Substitutions in a minibinder against an HNH endonuclease

The target was an HNH endonuclease family protein from Rhodobacterales.

Target sequence: MSRYADVLDKLEPQVDRKLRAGAKERSTALELTQDEVFALFDALDGNVYLVTRVVKPLLLRLEQASHDGSANYDFPTISVEHVCPQTLEEGSQWAEWYADGEDHSIWLHTIGNLVLLNFRKNSAARNYDFGKKKTKYFAAGDTSPFTLTNEVREFGSWKPEDIEGRRKALLKRLAKDWGLKDTFKKWWENE

Starting binder sequence: MSEFTKEEKKELKEKYMMKILFIQIASAFPDERLKEIAEKYPGISLEKLRELKSNGDLVEDIFSD

The predicted pose of the binder on its target:
Amino acid sequence: MSRYADVLDKLEPQVDRKLRAGAKERSTALELTQDEVFALFDALDGNVYLVTRVVKPLLLRLEQASHDGSANYDFPTISVEHVCPQTLEEGSQWAEWYADGEDHSIWLHTIGNLVLLNFRKNSAARNYDFGKKKTKYFAAGDTSPFTLTNEVREFGSWKPEDIEGRRKALLKRLAKDWGLKDTFKKWWENE
Amino acid sequence: MSEFTKEEKKELKEKYMMKILFIQIASAFPDERLKEIAEKYPGISLEKLRELKSNGDLVEDIFSD
């Protein structure tokens, strides 16, 4: 759990400064209203990969929410992987699965399509079909050190509906770990 | 004079992180998206969203590689 904890530790001076500025109220400057939480869920539901400075910290927070919190992520490299790739080669399995409408552009950059790897990717691996991509995720053994990545193993396909369902499940998981399960339920019911 | 336990500080850091995530993501939104959010959520003013967008650089050092 050290890498996400390191991000939180970097926030401590800023939190201390805000608490001092909020002279009477301990946490008022740091609280989110219900509407602000709804807007946060709307933002997390979208194309988070395009905000490059937050995507890795967000995925590390999701990783923490996905297990009992004893894992150590002390790797020299952590990279963000698109399971459905950014380029869909003509005639490929990806092109068939994402042929309809704007499905590729809708789901490509959402948290439902993003996982973590403990190594750098080369460009050639990005265009492999789903089955071969999975062999690359687990080539050093039978598991990844990342729970988010291990969950991909259980999918027989990676179609738009798989990403859609996973995005909802991941947001719910995060909201529950943040203690916002009831607020998430309200938000989802209005979507 | 307010003292916070280690656990209380951790919770406050998480709440601040939620704000930072929103600020950073919203800073990338076009103004039309901000208008949609303000219309959808009456507790958030459009002027507040535009202010957050203009200040979205504040936490860059925390996320640096």

All structures and binding outcomes described here came from computation, and none was measured.

Following p.Ser2Lys + p.Met17Ile + p.Tyr41Phe, the binder was predicted to bind far more weakly, and the starting design remained the incumbent. Binder Tyr41 had lain against target Asp35, Phe38, Ala39 and Asp42, hydrogen-bonding to Asp42. Phenylalanine, lacking the hydroxyl, gave up that bond and the packing on Asp35 and Ala39, though it reached target Trp187. That was a plausible cost, but not an isolated one: Ile17 added a contact with target Tyr4, and Lys2 grazed target Arg26.

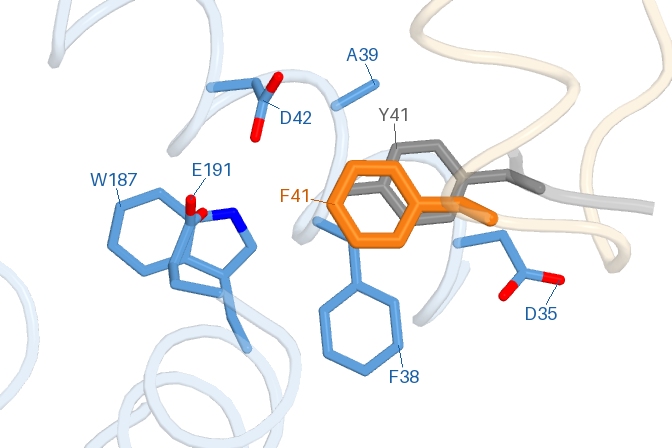
Close-up of p.Tyr41Phe, with the old side chain gray, the new one orange, and target residues including Asp35, Phe38 and Asp42 blue. These views use one predicted model apiece and draw its polar contacts as dashes; a bond that most other predictions lack is treated as absent in the text.

The p.Met18Pro + p.Ile25Leu mutant's predicted engagement with the target intensified, and it became the incumbent. Both positions lay in the binder's first helix. Pro18 kept methionine's contacts with target Trp178 and Leu180 but let go of Leu40, while Leu25 touched the same target residues as isoleucine had: Ala43, Val51 and Val54. The pose shifted, bringing binder Met17 and the backbone of Lys13 to target Arg61 at the expense of polar contacts from binder Glu14 and Lys15. Proline can bend a helix, so a better overall fit was conceivable, though neither substitution could be credited alone.

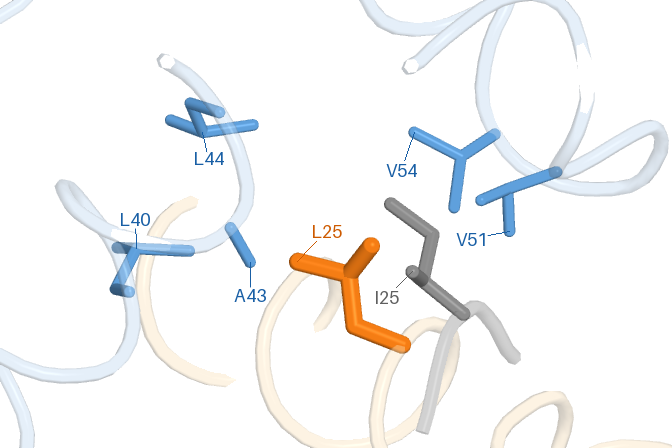
Close-up of p.Ile25Leu near target Ala43, Val51 and Val54, with the old binder laid onto the new pose.

Swapping in p.Glu14Gln + p.Tyr41Glu + p.Glu47Gln left a much weaker predicted binder, and the incumbent stood. Binder positions 14 and 47 made little or no contact before or after. Glu41, however, replaced a well-packed ring with a negative charge beside target Asp35 and Asp42, and the pose moved. Repulsion and lost packing were the likeliest explanation.

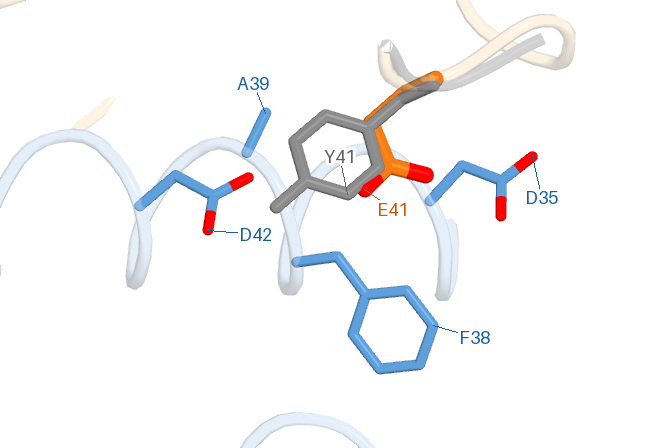
Close-up of p.Tyr41Glu near target Asp35, Phe38 and Asp42, with the old binder laid onto the new pose.

Given p.Asp31Glu + p.Lys48Arg, the model expected essentially unaltered binding, so neither substitution was kept. Binder position 31 stayed clear of the target. In the third helix, Lys48 had only brushed target Glu36, whereas arginine formed salt bridges with both Glu36 and Glu12. These brought no evident benefit, perhaps because exposed charges are already well solvated by water.

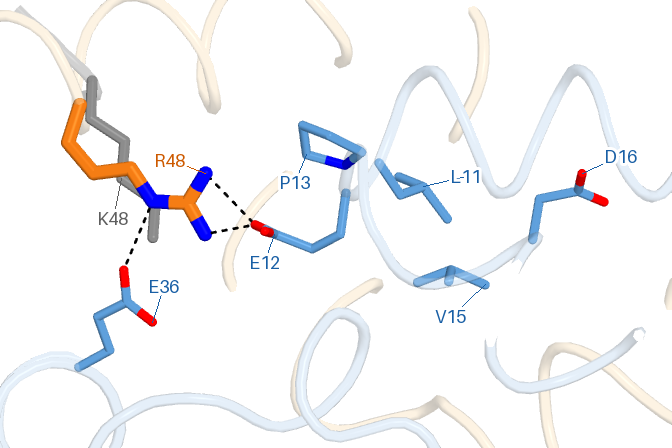
Close-up of p.Lys48Arg with target residues including Glu12 and Glu36.

Following p.Glu3Leu + p.Leu25Val, predicted binding was about as strong as before, and the incumbent was retained. Binder position 3, in the opening loop, went from grazing target Lys10 to making no lasting contact. The shorter Val25 lost target Val51 but still covered Ala43 and Val54, suggesting that this patch accepted aliphatic side chains of more than one size.

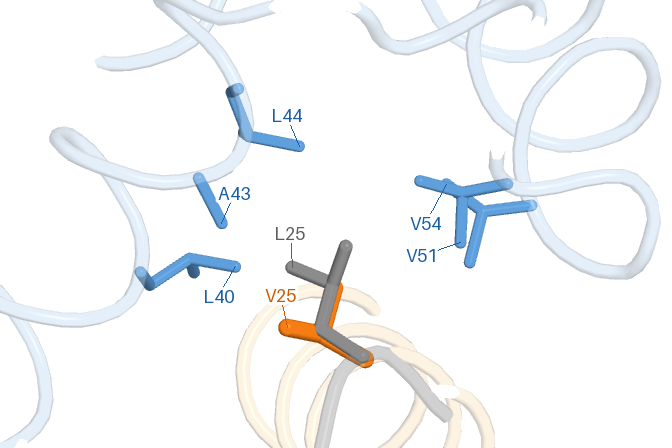
Close-up of p.Leu25Val with target residues including Ala43, Val51 and Val54.

The p.Pro18Gly + p.Lys19Pro + p.Ile44Leu mutant's modelled engagement faded sharply, and it was discarded. The model could not place it reliably, so there were no new contacts to read. In the incumbent, Pro18 rested on target Trp178 and Leu180, Lys19 lay on target Leu30 and Leu32 and hydrogen-bonded to the Ala29 backbone, and Ile44 covered target Asp35 and Glu36. A flexible glycine followed by a proline may well have disrupted the first helix.

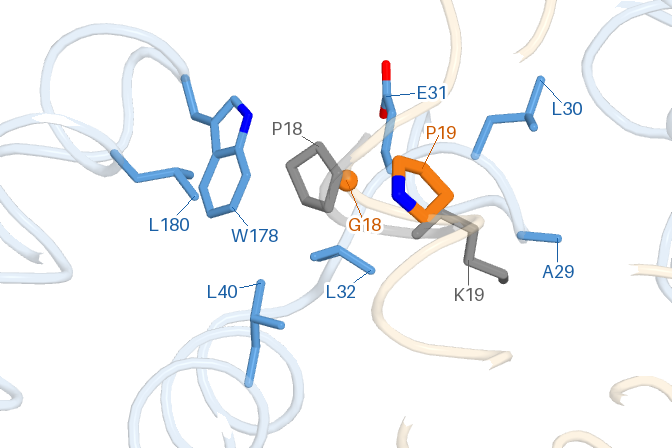
Close-up of p.Pro18Gly and p.Lys19Pro with target residues including Leu30, Leu32, Trp178 and Leu180.

Swapping in p.Pro18Gly + p.Ile37Leu made for a far weaker binder in the prediction, leaving the incumbent in place. Binder position 37 only skimmed target Ala39 with either side chain. Gly18, with no ring to offer, lost target Trp178 and Leu180 and merely grazed Leu32 and Leu40 in a shifted pose. The loss of that hydrophobic contact seemed the more probable cause.

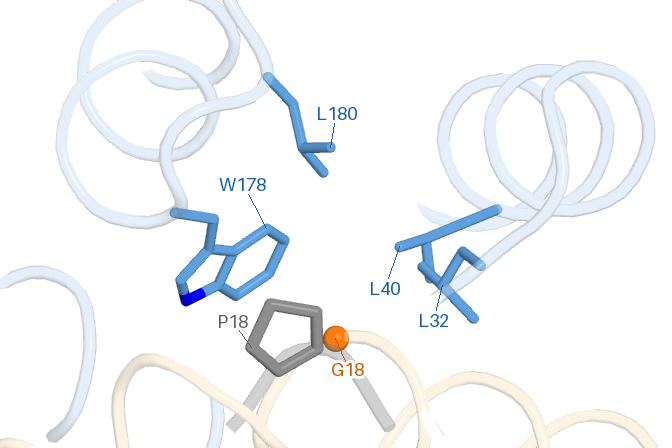
Close-up of p.Pro18Gly with target Leu32, Leu40, Trp178 and Leu180.

Given p.Glu8Lys + p.Leu21Asp, the model expected greatly diminished binding, and the incumbent held. No dependable pose emerged. Binder Glu8 had formed a salt bridge with target Arg3, which lysine would be expected to repel. Binder Leu21 had nestled against target Val54 and Trp178, where aspartate would bring a charge onto a greasy surface. Either change could have been enough.

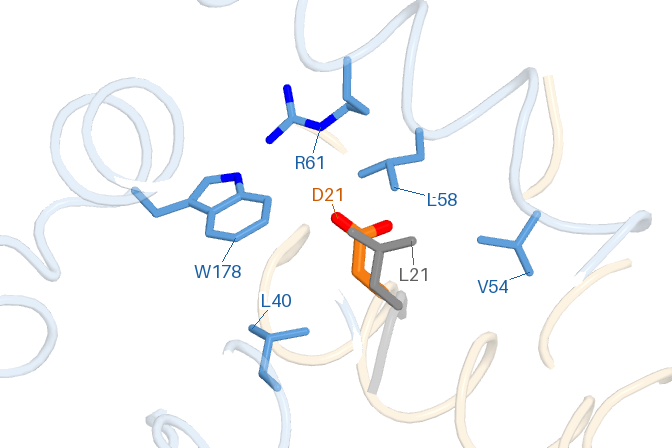
Close-up of p.Leu21Asp with target residues including Val54 and Trp178.

Following p.Glu14Arg + p.Leu52Ala + p.Phe63Asn, the binder was predicted to bind more weakly, and nothing was carried forward. Glu14 had barely reached target Arg61; Arg14 packed against it, pairing like charges, although it also hydrogen-bonded to the target's Asp177 backbone. Asn63 abandoned phenylalanine's contact with target Pro57, while binder position 52 stayed off the interface. The pose shifted, and both the repulsion and the missing ring may have contributed.

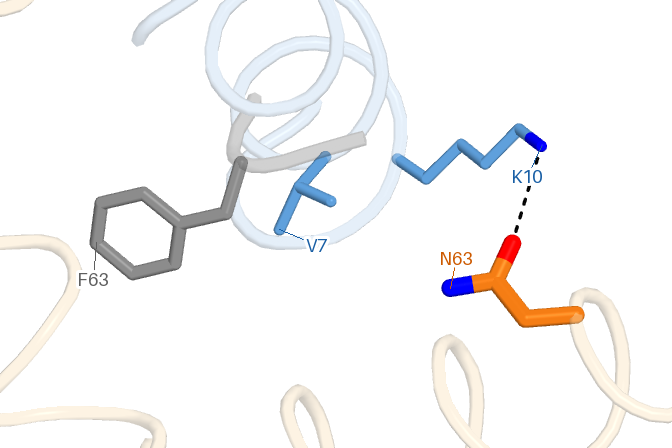
Close-up of p.Phe63Asn with target Val7 and Lys10, the old binder laid onto the new pose.

The p.Lys19Pro + p.Lys40Glu mutant's predicted engagement fell away steeply, so the incumbent stayed. As with the earlier Pro19 mutant, the model found no trustworthy placement. A proline directly after binder Pro18 probably strained the helix. But Lys40, in the binder's second helix, had paired with target Asp42, and reversing that charge was an equally reasonable suspect.

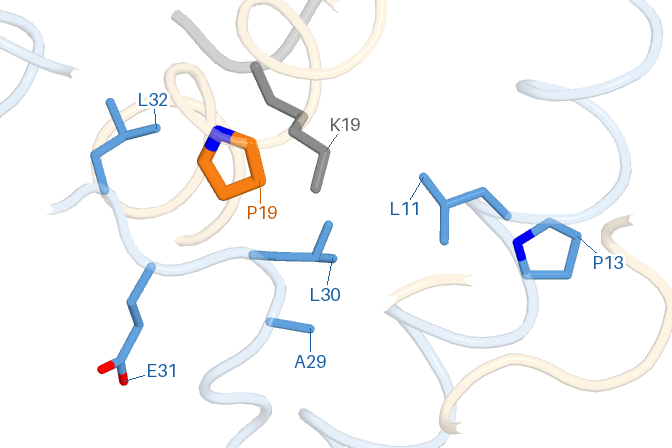
Close-up of p.Lys19Pro with target residues including Ala29, Leu30 and Leu32.

Swapping in p.Met17Trp + p.Lys19Trp gave a weaker predicted binder, which did not displace the incumbent. Trp17 retained methionine's contacts with target Pro57, Arg61 and Trp178 and added Leu58. Trp19 retained lysine's contacts and added target Leu11. Elsewhere, though, binder Lys13 and Asn55 lost hydrogen bonds, and binder Leu25 left target Ala43. The bulky rings may have gained local contact at the cost of the wider fit.

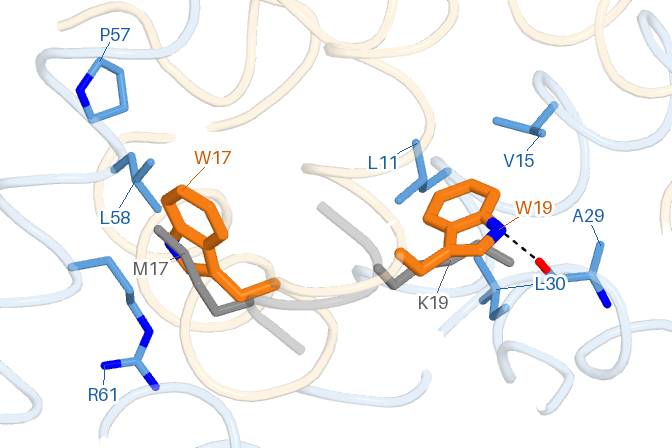
Close-up of p.Met17Trp and p.Lys19Trp with target residues including Leu11, Leu30, Pro57, Leu58 and Arg61.

Given p.Pro18Asp + p.Ala28Glu + p.Arg33Met, the model expected severely diminished binding, and the mutant was dropped. Binder Glu28 gained a salt bridge with target Arg53, and Met33 lost only a glancing contact with target Ala43. Asp18 still touched target Trp178 but no longer Leu180, and the pose moved. Together with the glycine mutants, this suggested that position 18 needed a nonpolar side chain.

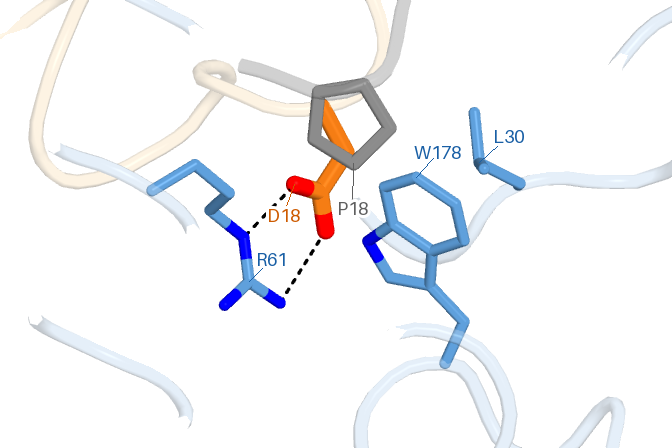
Close-up of p.Pro18Asp near target Leu30, Arg61 and Trp178, with the old binder laid onto the new pose.

Following p.Gln24Lys + p.Ile44Gly, predicted binding was far weaker, and the incumbent was unchanged. Binder Lys24 lay against target Arg53, as glutamine had, and also reached Val54, but it brought a positive charge near the arginine. In the binder's loop, Gly44 gave up isoleucine's packing on target Asp35 and Glu36, keeping only a faint touch on Asp35. A looser loop and less buried surface were plausible costs, inseparable here from the added charge.

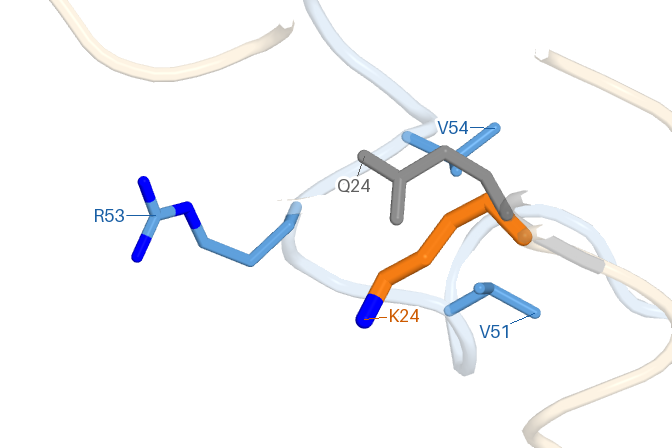
Close-up of p.Gln24Lys with target Val51, Arg53 and Val54.

The p.Leu21Ile + p.Asn55Leu mutant's computed engagement intensified, making it the new incumbent. Binder Ile21 stayed on target Val54 but left Trp178. Leu55 surrendered asparagine's hydrogen bond to the target's Leu11 backbone and only brushed target Arg3. The pose shifted, with binder Phe22 gaining target Ala39 while binder Lys13 and Leu58 lost contacts. These changes did not readily explain the improvement.

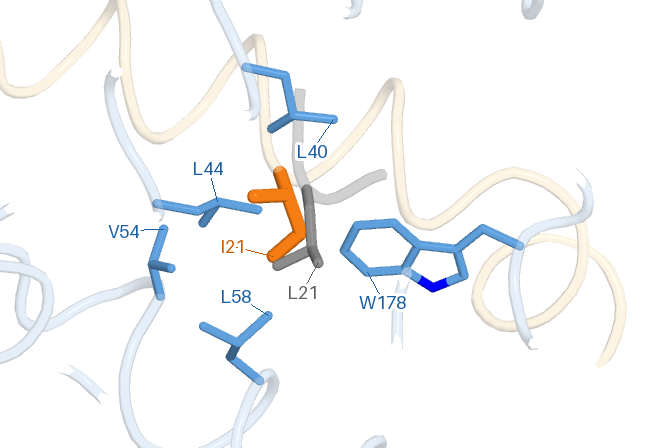
Close-up of p.Leu21Ile with target residues including Val54 and Trp178.

Swapping in p.Glu3Leu + p.Lys19Gly + p.Lys48Arg produced a stronger predicted binder, and all three were kept. Binder Leu3 now packed on target Leu11. Arg48 maintained the salt bridge to target Glu36 and added a hydrogen bond to the target's Thr28 backbone, while Gly19 withdrew almost entirely from target Leu30 and Leu32. In the shifted pose, binder Ser27, Leu52 and Phe63 reached target Arg53, Ala29 and Pro57, respectively. Leu3 and Arg48 had each appeared in neutral mutants, so glycine may have made room for the resettling, but it was never tested alone.

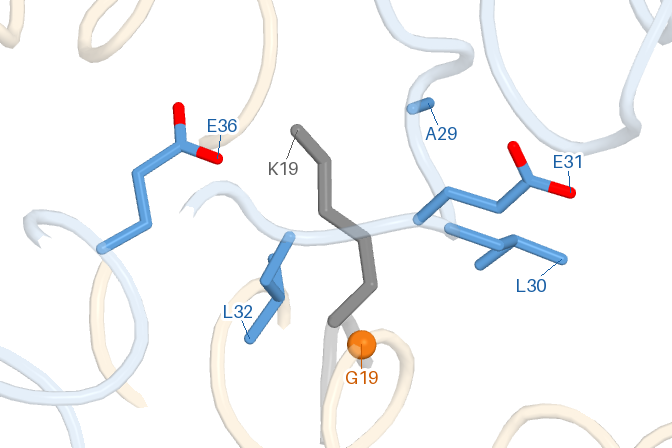
Close-up of p.Lys19Gly with target residues including Ala29, Leu30 and Leu32.

That mutant was the best overall, with a confidently modelled interface and far better predicted binding than the start. It carried p.Glu3Leu + p.Met18Pro + p.Lys19Gly + p.Leu21Ile + p.Ile25Leu + p.Lys48Arg + p.Asn55Leu.

Final binder sequence: MSLFTKEEKKELKEKYMPGIIFIQLASAFPDERLKEIAEKYPGISLERLRELKSLGDLVEDIFSD

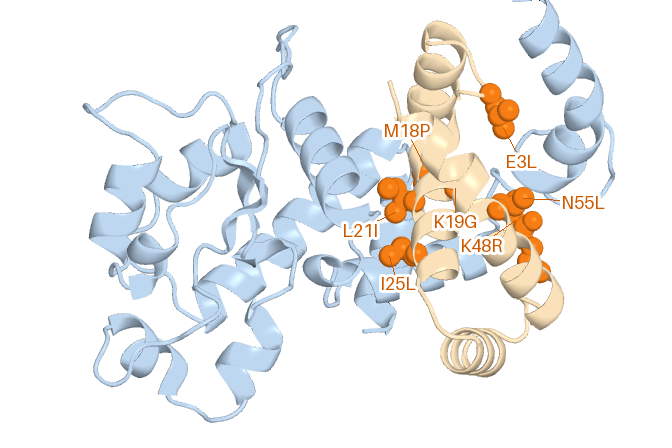
The final complex, with the target pale blue, the binder pale orange and side chains that differ from the start as orange spheres.

Taken together, the predictions favored a nonpolar face on the binder's first helix: Met17 against target Pro57, Arg61 and Trp178, Pro18 against Trp178 and Leu180, Ile21 against Val54, Phe22 against Leu32, Ala39 and Leu40, and an aliphatic residue at 25 over Ala43 and Val54. Along the target's acidic helix, they favored binder Lys40 and Tyr41 at Asp42, Ile44 over Asp35 and Glu36, and a positive residue at 48 near Glu36. In the final model, binder Gln24, Ser27, Asp57 and Glu60 surrounded target Arg53 with polar partners, while binder Leu3, Leu55 and Phe63 packed on target Leu11, Leu19 and Pro57, respectively.

The predictions disfavored mutants with aspartate at binder position 18 or 21, glycine at 18 or 44, proline at 19, paired tryptophans at 17 and 19, a replaced Tyr41, or like charges facing target Asp42, Arg53 or Arg61. Because substitutions always came in groups, these position-by-position preferences remained inferences.